# Designing a minibinder against RuvC

The target is the bacterial crossover junction endodeoxyribonuclease RuvC.

Target sequence: MIILGVDPGSLRTGYGAIETDGRRHRLLEMGTFAPSPRLELPLRLRAIHAGLAKVIARLRPDVLAVEDVFHAANARSALVLGHVRGVVLLAGADAGLAVSAFPPATVKVQVTGFGRAEKAQVAMMVSRILALEEQASGDAADALAVALCHAHLSAVARPAS

Starting binder: MRYRLVAKATFEVDGIEITVEIFESDDGRVLVHVTFKDEDGSEWTVTVVVRATVEELKRRLRQ

Predicted structure:
């Protein structure tokens, strides 16, 4: 099973793709999209959508896993983040992917065992699980955590096999 | 397990700066990290696990 995790961001959107049988996980690809903040919002959204569509076409994932929007620093940032998340969901729907969404605390519990884990602890566990030392960082690590969250929950509820 | 940088090259194609970094782990796994920077300030990154040897990748970077 191939799971594409995405962490929508107002300035930088991360993605991470894993291959998994529910127990063992292997990194396929990770990356980020950071369209220039000087571009108007519609063009930034188009760039994110186009980038994700290419990743989806290349990797042919079975599932798109996305973190739910948490509280943003201000209302403007929350609206932009909502737009980015909408584009991410649209890219998955256009490709016919099953979509899973998870609260931040659920992602943290499934990766580290603690719902209040710090970002550094999440990144460390992602890197350990995928045998990556310092190569998973920032938004890509968060995106991989979402993918691992789906893999873990799918194994408990119903084996992927 | 530690990844170390074993090769780096920067190119410019049609106004896009492309930086390729090749990392090798202690157990011989190879990662390729690519950064694209557009003139408008847009940036993309891609990291993939590759099956090619470090020597083959270094040769391709020098072409």
């Amino acid at each position: 099973m191939i799971i594409l995790g995405v962490d929508p961001g107002s300035l930088r959107t991360g993605y991470g793709a894993i291959e998994t049988d529910g127990r063992r996980h292997r990194l396929l690809e990770m990356g980020t999209f950071a369209p220039s903040p000087r571009l108007e919002l519609p063009l930034r959204l188009r760039a994110i959508h186009a980038g994700l569509a290419k990743v989806i076409a290349r990797l042919r994932p079975d599932v798109l896993a996305v973190e739910d929007v948490f509280h943003a620093a201000n209302a403007r940032s929350a609206l932009v983040l909502g737009h980015v998340r909408g584009v991410v969901l649209l890219a998955g729907a256009d490709a016919g992917l099953a979509v899973s969404a998870f609260p931040p605390a659920t992602v943290k519990v499934q990766v580290t065992g603690f719902g209040r884990a710090e970002k550094a602890q999440v990144a460390m566990m992602v890197s350990r699980i995928l045998a990556l030392e310092e190569q998973a960082s920032g938004d890509a690590a968060d995106a991989l955590a979402v993918a691992l969250c789906h893999a873990h929950l799918s194994a408990v509820a119903r084996p992927a096999s | 397990m530690r990844y170390r940088l074993v090769a780096k090259a920067t190119f410019e194609v049609d106004g896009i700066e492309i930086t390729v970094e090749i990392f090798e782990s202690d157990d011989g796994r190879v990662l390729v990290h690519v950064t694209f920077k557009d003139e408008d300030g847009s940036e993309w990154t891609v990291t993939v696990v590759v099956r090619a040897t470090v020597e083959e990748l270094k040769r391709r970077l020098r072409q």

Every structure and binding outcome described here is predicted by computation rather than measured.

## Mutant 1: R2F, L31I, V46S

Binder R2 contacts target E133, while binder L31 and V46 rest against target Q135 and E29, respectively. What do R2F, L31I and V46S do?

Result: Predicted affinity decreases, so the starting design remains the parent, the best design so far. S46 hydrogen-bonds to target E29, but F2 and I31 make no lasting contact. The losses probably outweigh the new bond.

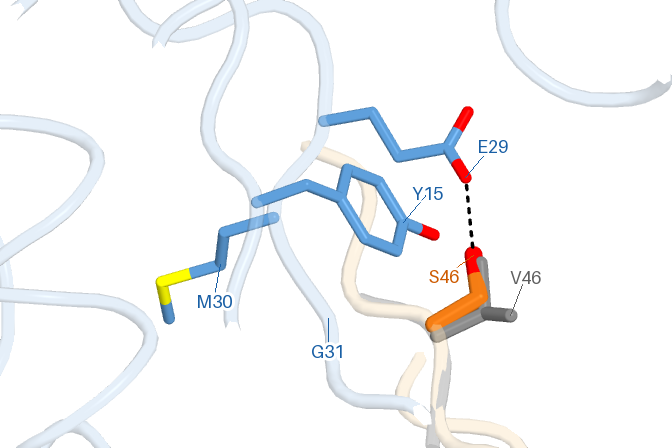
V46S beside target Y15 and E29, with the old side chain gray, the new one orange and target residues blue. These views use one predicted model apiece and draw its polar contacts as dashes; the text counts only contacts that most of the models share.

## Mutant 2: E12I, W44I, T45I

Binder E12 has no steady target contact, W44 lies against target F33, and T45 bonds to target T32 through backbone and side chain. How does isoleucine fare at all three?

Result: Predicted binding is about the same, and the parent stays. I44 still meets target F33, and I45 keeps the backbone pairing, suggesting that the large ring and the hydroxyl are dispensable.

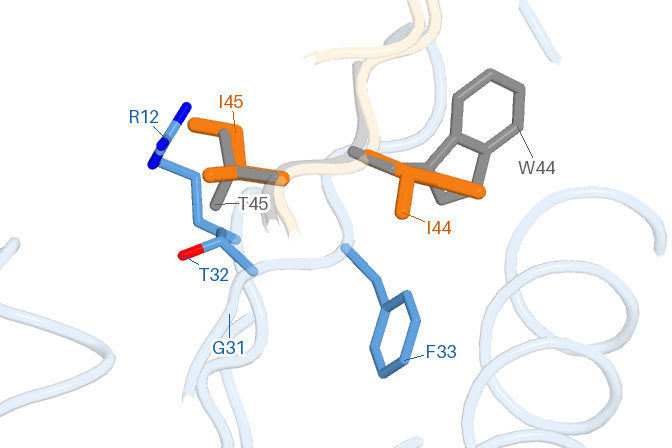
T45I and W44I near target T32 and F33.

## Mutant 3: L31R

Binder L31, in strand 3, leans on target Q135. What happens when L31R puts a charge there?

Result: This mutation is expected to hurt and is dropped. R31 hydrogen-bonds to the backbone of target L130 and A131, but binder R2 loses target E133 and binder Y3 loses target L132. The long arginine apparently unsettles its neighbors.

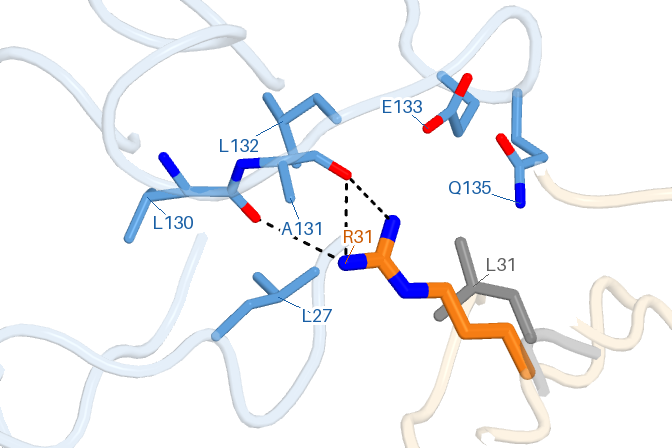
L31R near target L130, A131 and Q135.

## Mutant 4: D40L, S42Y, E43F

Around the start of strand 4, binder D40 and S42 bond to target S36, S42 touches target P35, and E43 pairs with the backbone of target A34. Do larger, more hydrophobic residues suit this spot?

Result: The mutant is a far poorer predicted binder, with no reliable placement on the target. Tyrosine may crowd the target loop that serine fits against, though no single mutation can be blamed.

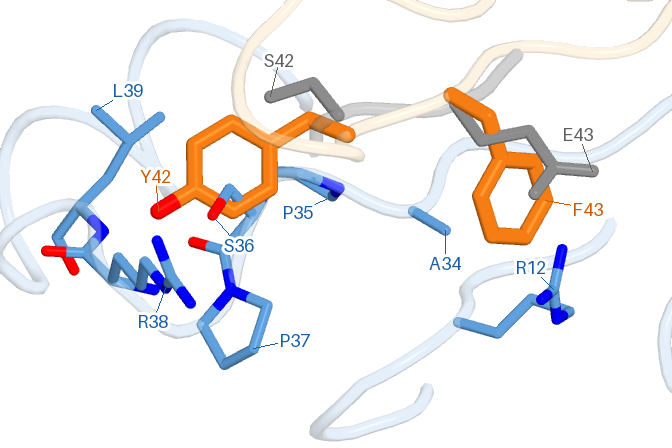
S42Y and E43F laid onto the parent's pose, near target A34, P35 and S36.

## Mutant 5: F23I, R29H, D40T

Binder F23 touches target Q135, R29 bonds to the backbone of target A131, and D40 bonds to target S36. What follows from replacing all three?

Result: Predicted affinity holds about level, and the parent is kept. H29 loses its contact, while I23 and T40 keep theirs. Binder Y3 now bonds to target A131, which may compensate.

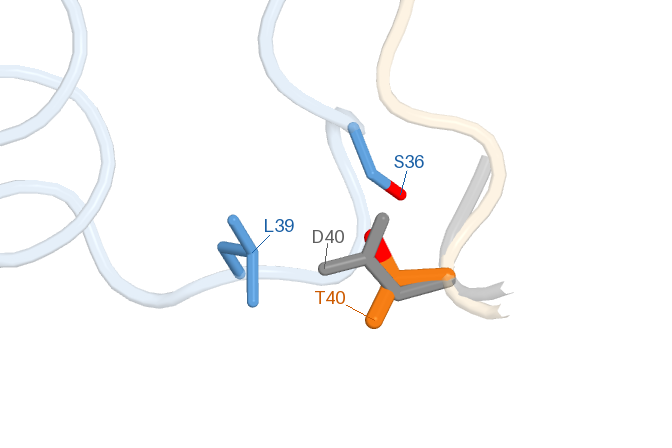
D40T beside target S36 and L39.

## Mutant 6: E43V, T45H, T47Y

Along strand 4, binder E43, T45 and T47 pair with the backbone of target A34, T32 and M30. How does this edge respond to a valine and two rings?

Result: The mutations are predicted to weaken binding. The pairing survives, but the T45 side-chain bonds disappear, as do contacts from binder R2 and Y3 to target E133 and Q135. The bulkier edge may shift the binder.

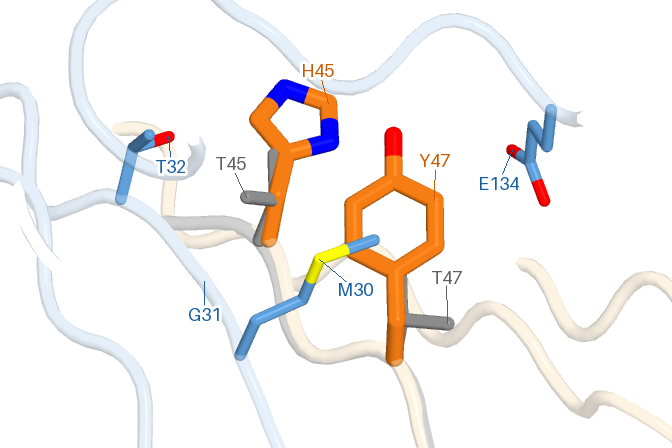
T45H and T47Y opposite target T32 and M30.

## Mutant 7: R29N, S42P, E43D

Binder R29, S42 and E43 hydrogen-bond to the backbone of target A131, S36 and A34. What is the effect of R29N, S42P and E43D?

Result: Predicted affinity decreases sharply, and the binder's position becomes uncertain. Proline lacks both serine's hydroxyl and a backbone NH, so S42P is a plausible cause, though it is not tested alone.

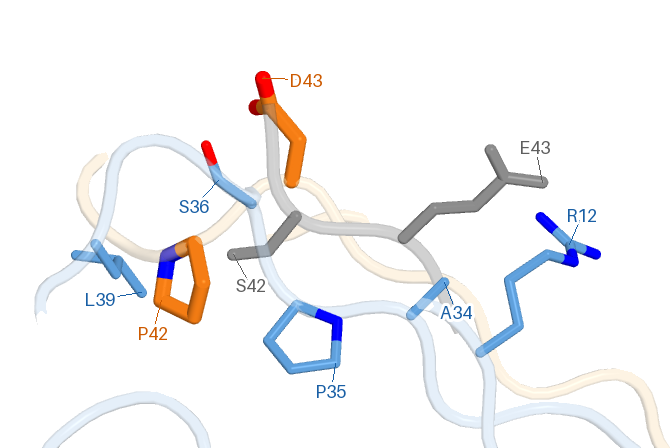
S42P and E43D near target A34, P35 and S36.

## Mutant 8: T45S, V46H, T47W

Binder T45, V46 and T47 meet target T32, E29 and M30. What comes of shrinking the first and enlarging the others?

Result: This is a poorer predicted binder. H46 reaches target Y15 and F33, and the backbone pairing holds, but binder Y3 and L31 lose target L132 and Q135. As in mutant 6, a ring at binder position 47 may disturb contacts elsewhere.

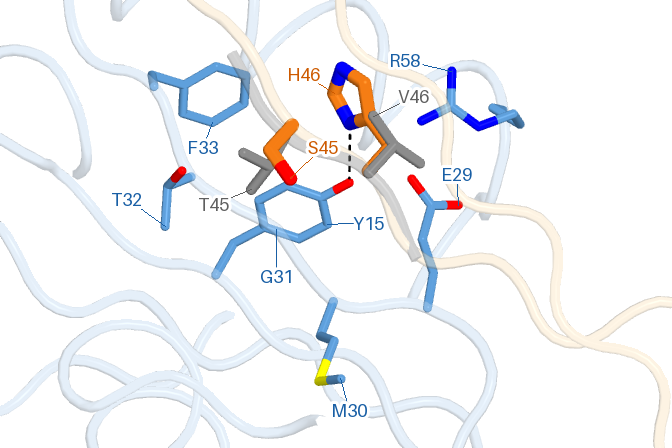
V46H and T45S near target Y15, T32 and F33.

## Mutant 9: R2H, T45I, V49P

Binder R2 contacts target E133, T45 bonds to target T32, and V49, late in strand 4, touches target L27. How do R2H, T45I and V49P fare?

Result: Predicted affinity increases, and this mutant becomes the parent. H2 hydrogen-bonds to target E133, I45 keeps the backbone pairing, and P49 lies against both target L27 and L28. The wider hydrophobic contact may help, but the three mutations are not separated.

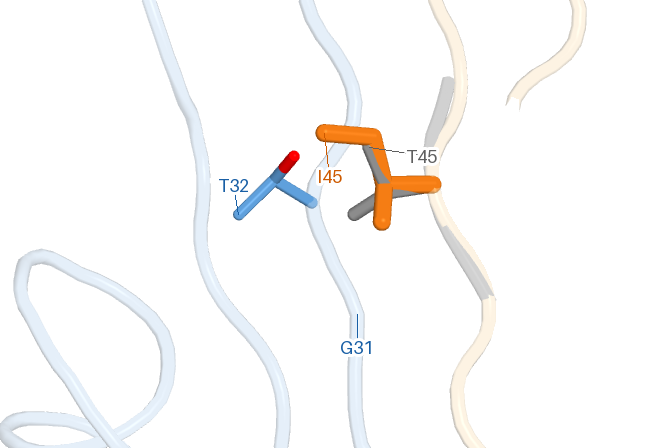
T45I beside target G31 and T32.

## Mutant 10: H2Y, G41D, E43R

Binder H2 bonds to target E133, G41 grazes target A34, S36 and R38, and E43 now forms a salt bridge with target R12. What do these mutations, including a charge reversal, do?

Result: Predicted binding is essentially unchanged, so the parent stays. Y2 and D41 only brush the target. R43 loses the salt bridge but still pairs with target A34, suggesting that the backbone bond matters more than the charge.

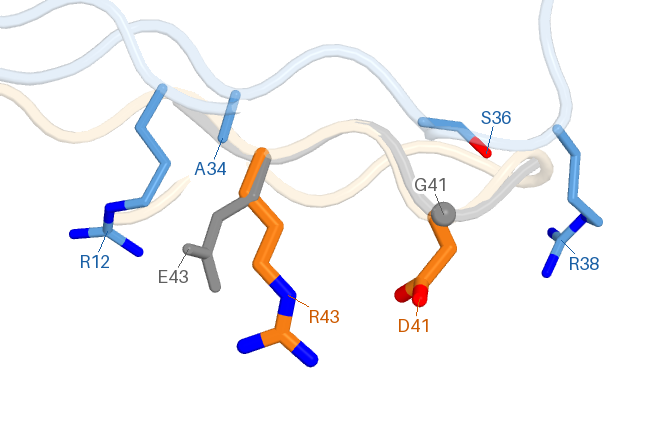
E43R and G41D near target R12, A34 and R38.

## Mutant 11: Y3W, E43Y, V48P

Binder Y3 contacts target A131, L132 and Q135, E43 engages target R12 and A34, and V48 touches target E29. What happens with two new aromatic side chains and a proline?

Result: The set is expected to hurt greatly, and no dependable complex emerges. Proline at binder position 48, further inside strand 4 than P49, may break the sheet's hydrogen bonding.

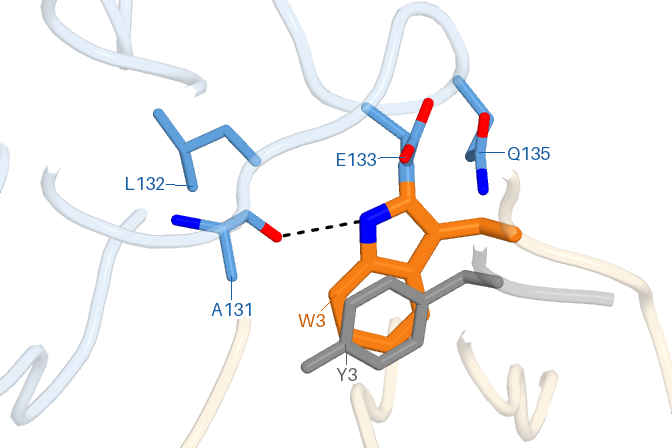
Y3W near target A131, L132 and Q135.

## Mutant 12: M1R, L31K, P49L

Binder M1 skims target E133, L31 sits against target L132 and Q135, and P49 covers target L27 and L28. How do two positive charges and a leucine compare?

Result: Predicted affinity decreases steeply. K31 has no stable contact, L49 loses target L28, and binder Y3 and F23 lose target Q135. New salt bridges from binder D38 and E39 to target K54 apparently cannot replace that packing.

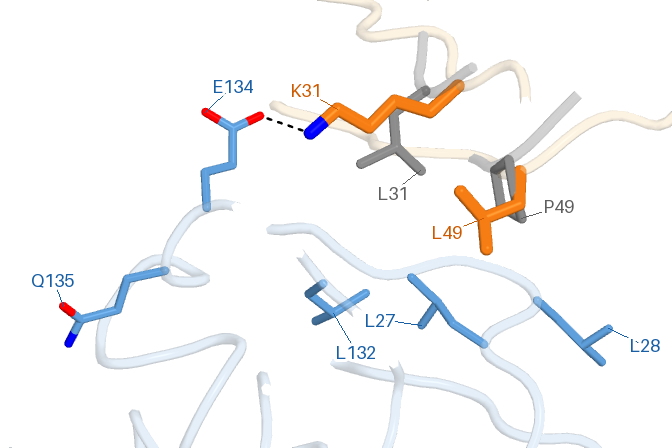
P49L and L31K near target L27, L28, L132 and Q135.

## Mutant 13: T47V

Binder T47 pairs with the backbone of target M30 and also rests against that residue. What if T47V exchanges its hydroxyl for a methyl group?

Result: The mutation is predicted to strengthen binding and joins the parent. V47 keeps both contacts, and its similar but nonpolar shape probably suits methionine better. Elsewhere, binder W44 gains target Y15 and V55, and binder D38 gains target K54, while some contacts around target S36 lapse.

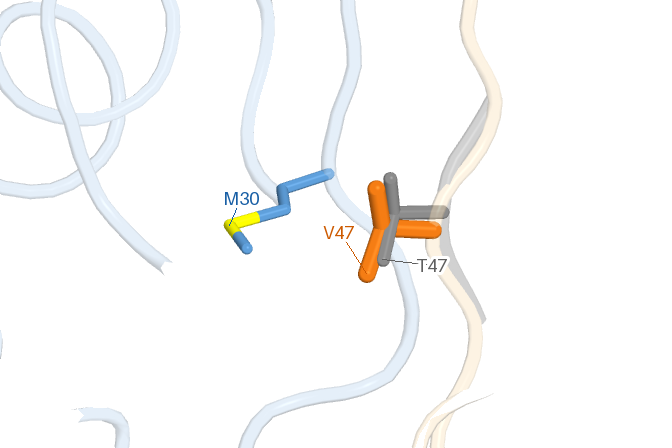
T47V against target M30.

## Mutant 14: W44M, V46W, V47H

Binder W44 nestles among target Y15, F33, G51 and V55, while V46 and V47 touch target E29 and M30. What does redistributing the bulk along strand 4 do?

Result: This is a much poorer predicted binder, without a trustworthy docked position. Replacing two strand-favoring valines with rings may crowd the paired strands.

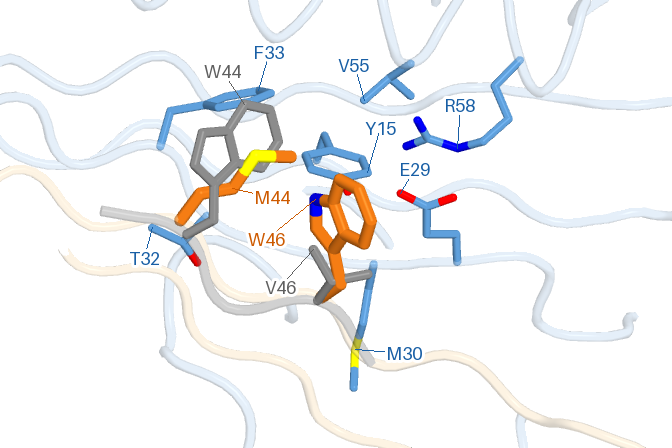
W44M and V46W near target Y15, E29, F33 and V55.

## Mutant 15: M1H, H2K, V47M

Binder M1 now contacts target A131 and E133, H2 lightly touches target E133 and E134, and V47 meets target M30. How do M1H, H2K and V47M change things?

Result: They are predicted to weaken binding and are discarded. M47 retains target M30, but H1 only grazes target E133, and binder Y3, F23 and L31 lose contacts. Either the altered terminus or the longer M47 could be responsible.

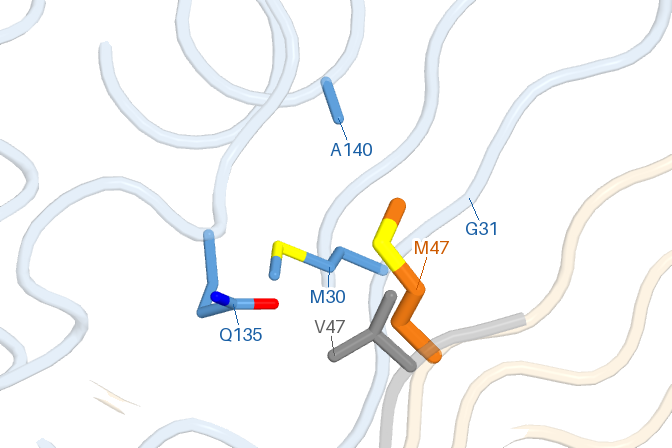
V47M near target M30 and Q135.

## Mutant 16: Y3W, W44I, V46I

Binder Y3 contacts the target loop from A131 to Q135, W44 lies among target Y15, F33, G51 and V55, and V46 touches target E29. What do a tryptophan and two isoleucines bring?

Result: This is a better predicted binder and the new parent. W3 keeps the bond to target A131 and adds a backbone bond to target E133. Binder H2, R29 and H33 also gain contacts with that loop, while I44 retains only target F33 and I46 stays on target E29. Closer engagement of the loop may explain the gain, which suggests that Y3W was not the main problem in mutant 11.

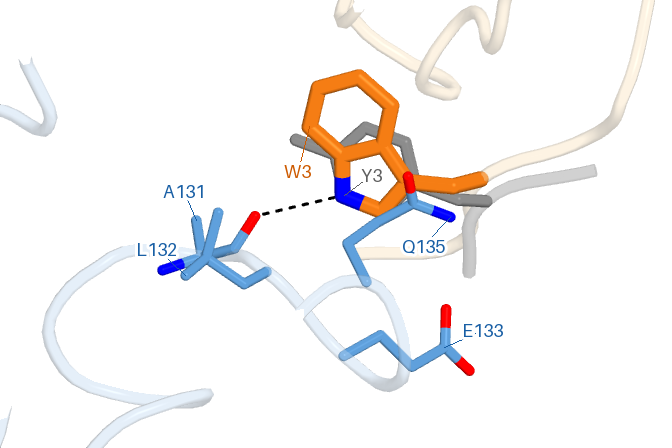
Y3W beside target A131, L132, E133 and Q135.

## Mutant 17: I46V

Binder I46 rests on target E29. Does returning to valine matter?

Result: Predicted affinity is about the same, and I46 stays. V46 makes the same contact, so the preceding gain probably comes from Y3W, W44I or both.

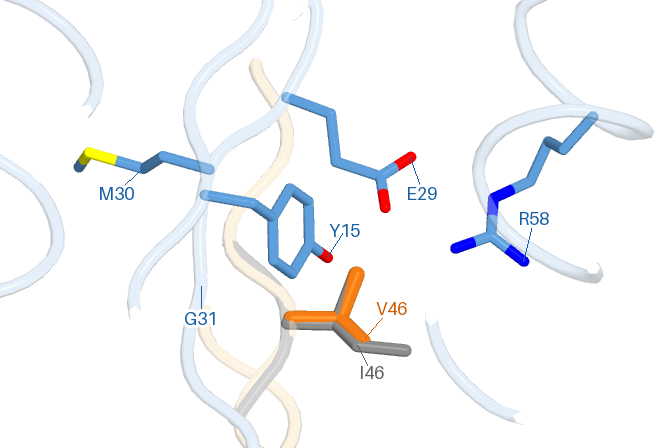
I46V near target Y15, E29 and R58.

## Mutant 18: D40E

Binder D40, in a loop, bonds through its backbone to target S36. What does a longer acidic side chain do?

Result: No appreciable change in binding is predicted, and the parent stands. E40 keeps the bond, as is reasonable for a contact made by the backbone.

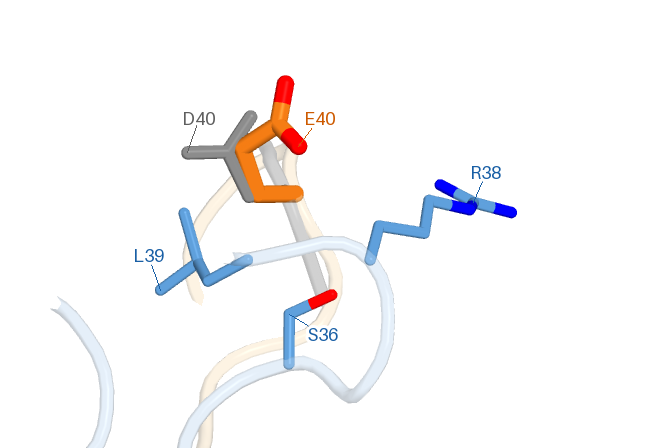
D40E near target S36, R38 and L39.

## The final design

The best design is mutant 16, a far better predicted binder than the start. It carries R2H, Y3W, W44I, T45I, V46I, T47V and V49P.

Final binder: MHWRLVAKATFEVDGIEITVEIFESDDGRVLVHVTFKDEDGSEIIIVVPVRATVEELKRRLRQ

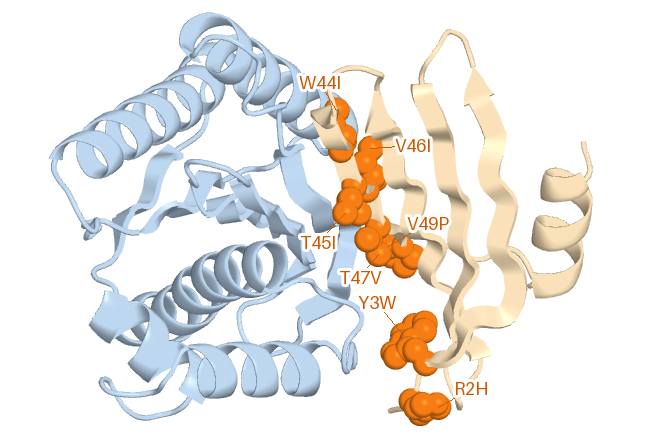
The final complex, with the target pale blue, the binder pale orange and side chains that differ from the start as orange spheres.

## What this target wants

The predictions favor an intact edge strand, with binder positions 43, 45 and 47 pairing with the backbone of target A34, T32 and M30. Small, nonpolar valine at 47 has the clearest support, since it helps on its own. Isoleucine is accepted at binder positions 44 to 46, and proline at 49 fits against target L27 and L28.

The target loop from A131 to Q135 provides the other anchor. Here the favored binder has tryptophan at 3 and leucine at 31, supported by H2, F23, R29 and H33.

The predictions argue against a positive charge at binder position 31. From combined mutations, and so less certainly, they also disfavor bulky residues at 47, proline at 48, and tyrosine or proline in place of S42. New hydrogen bonds or salt bridges are not expected to help when they cost the packing against this loop.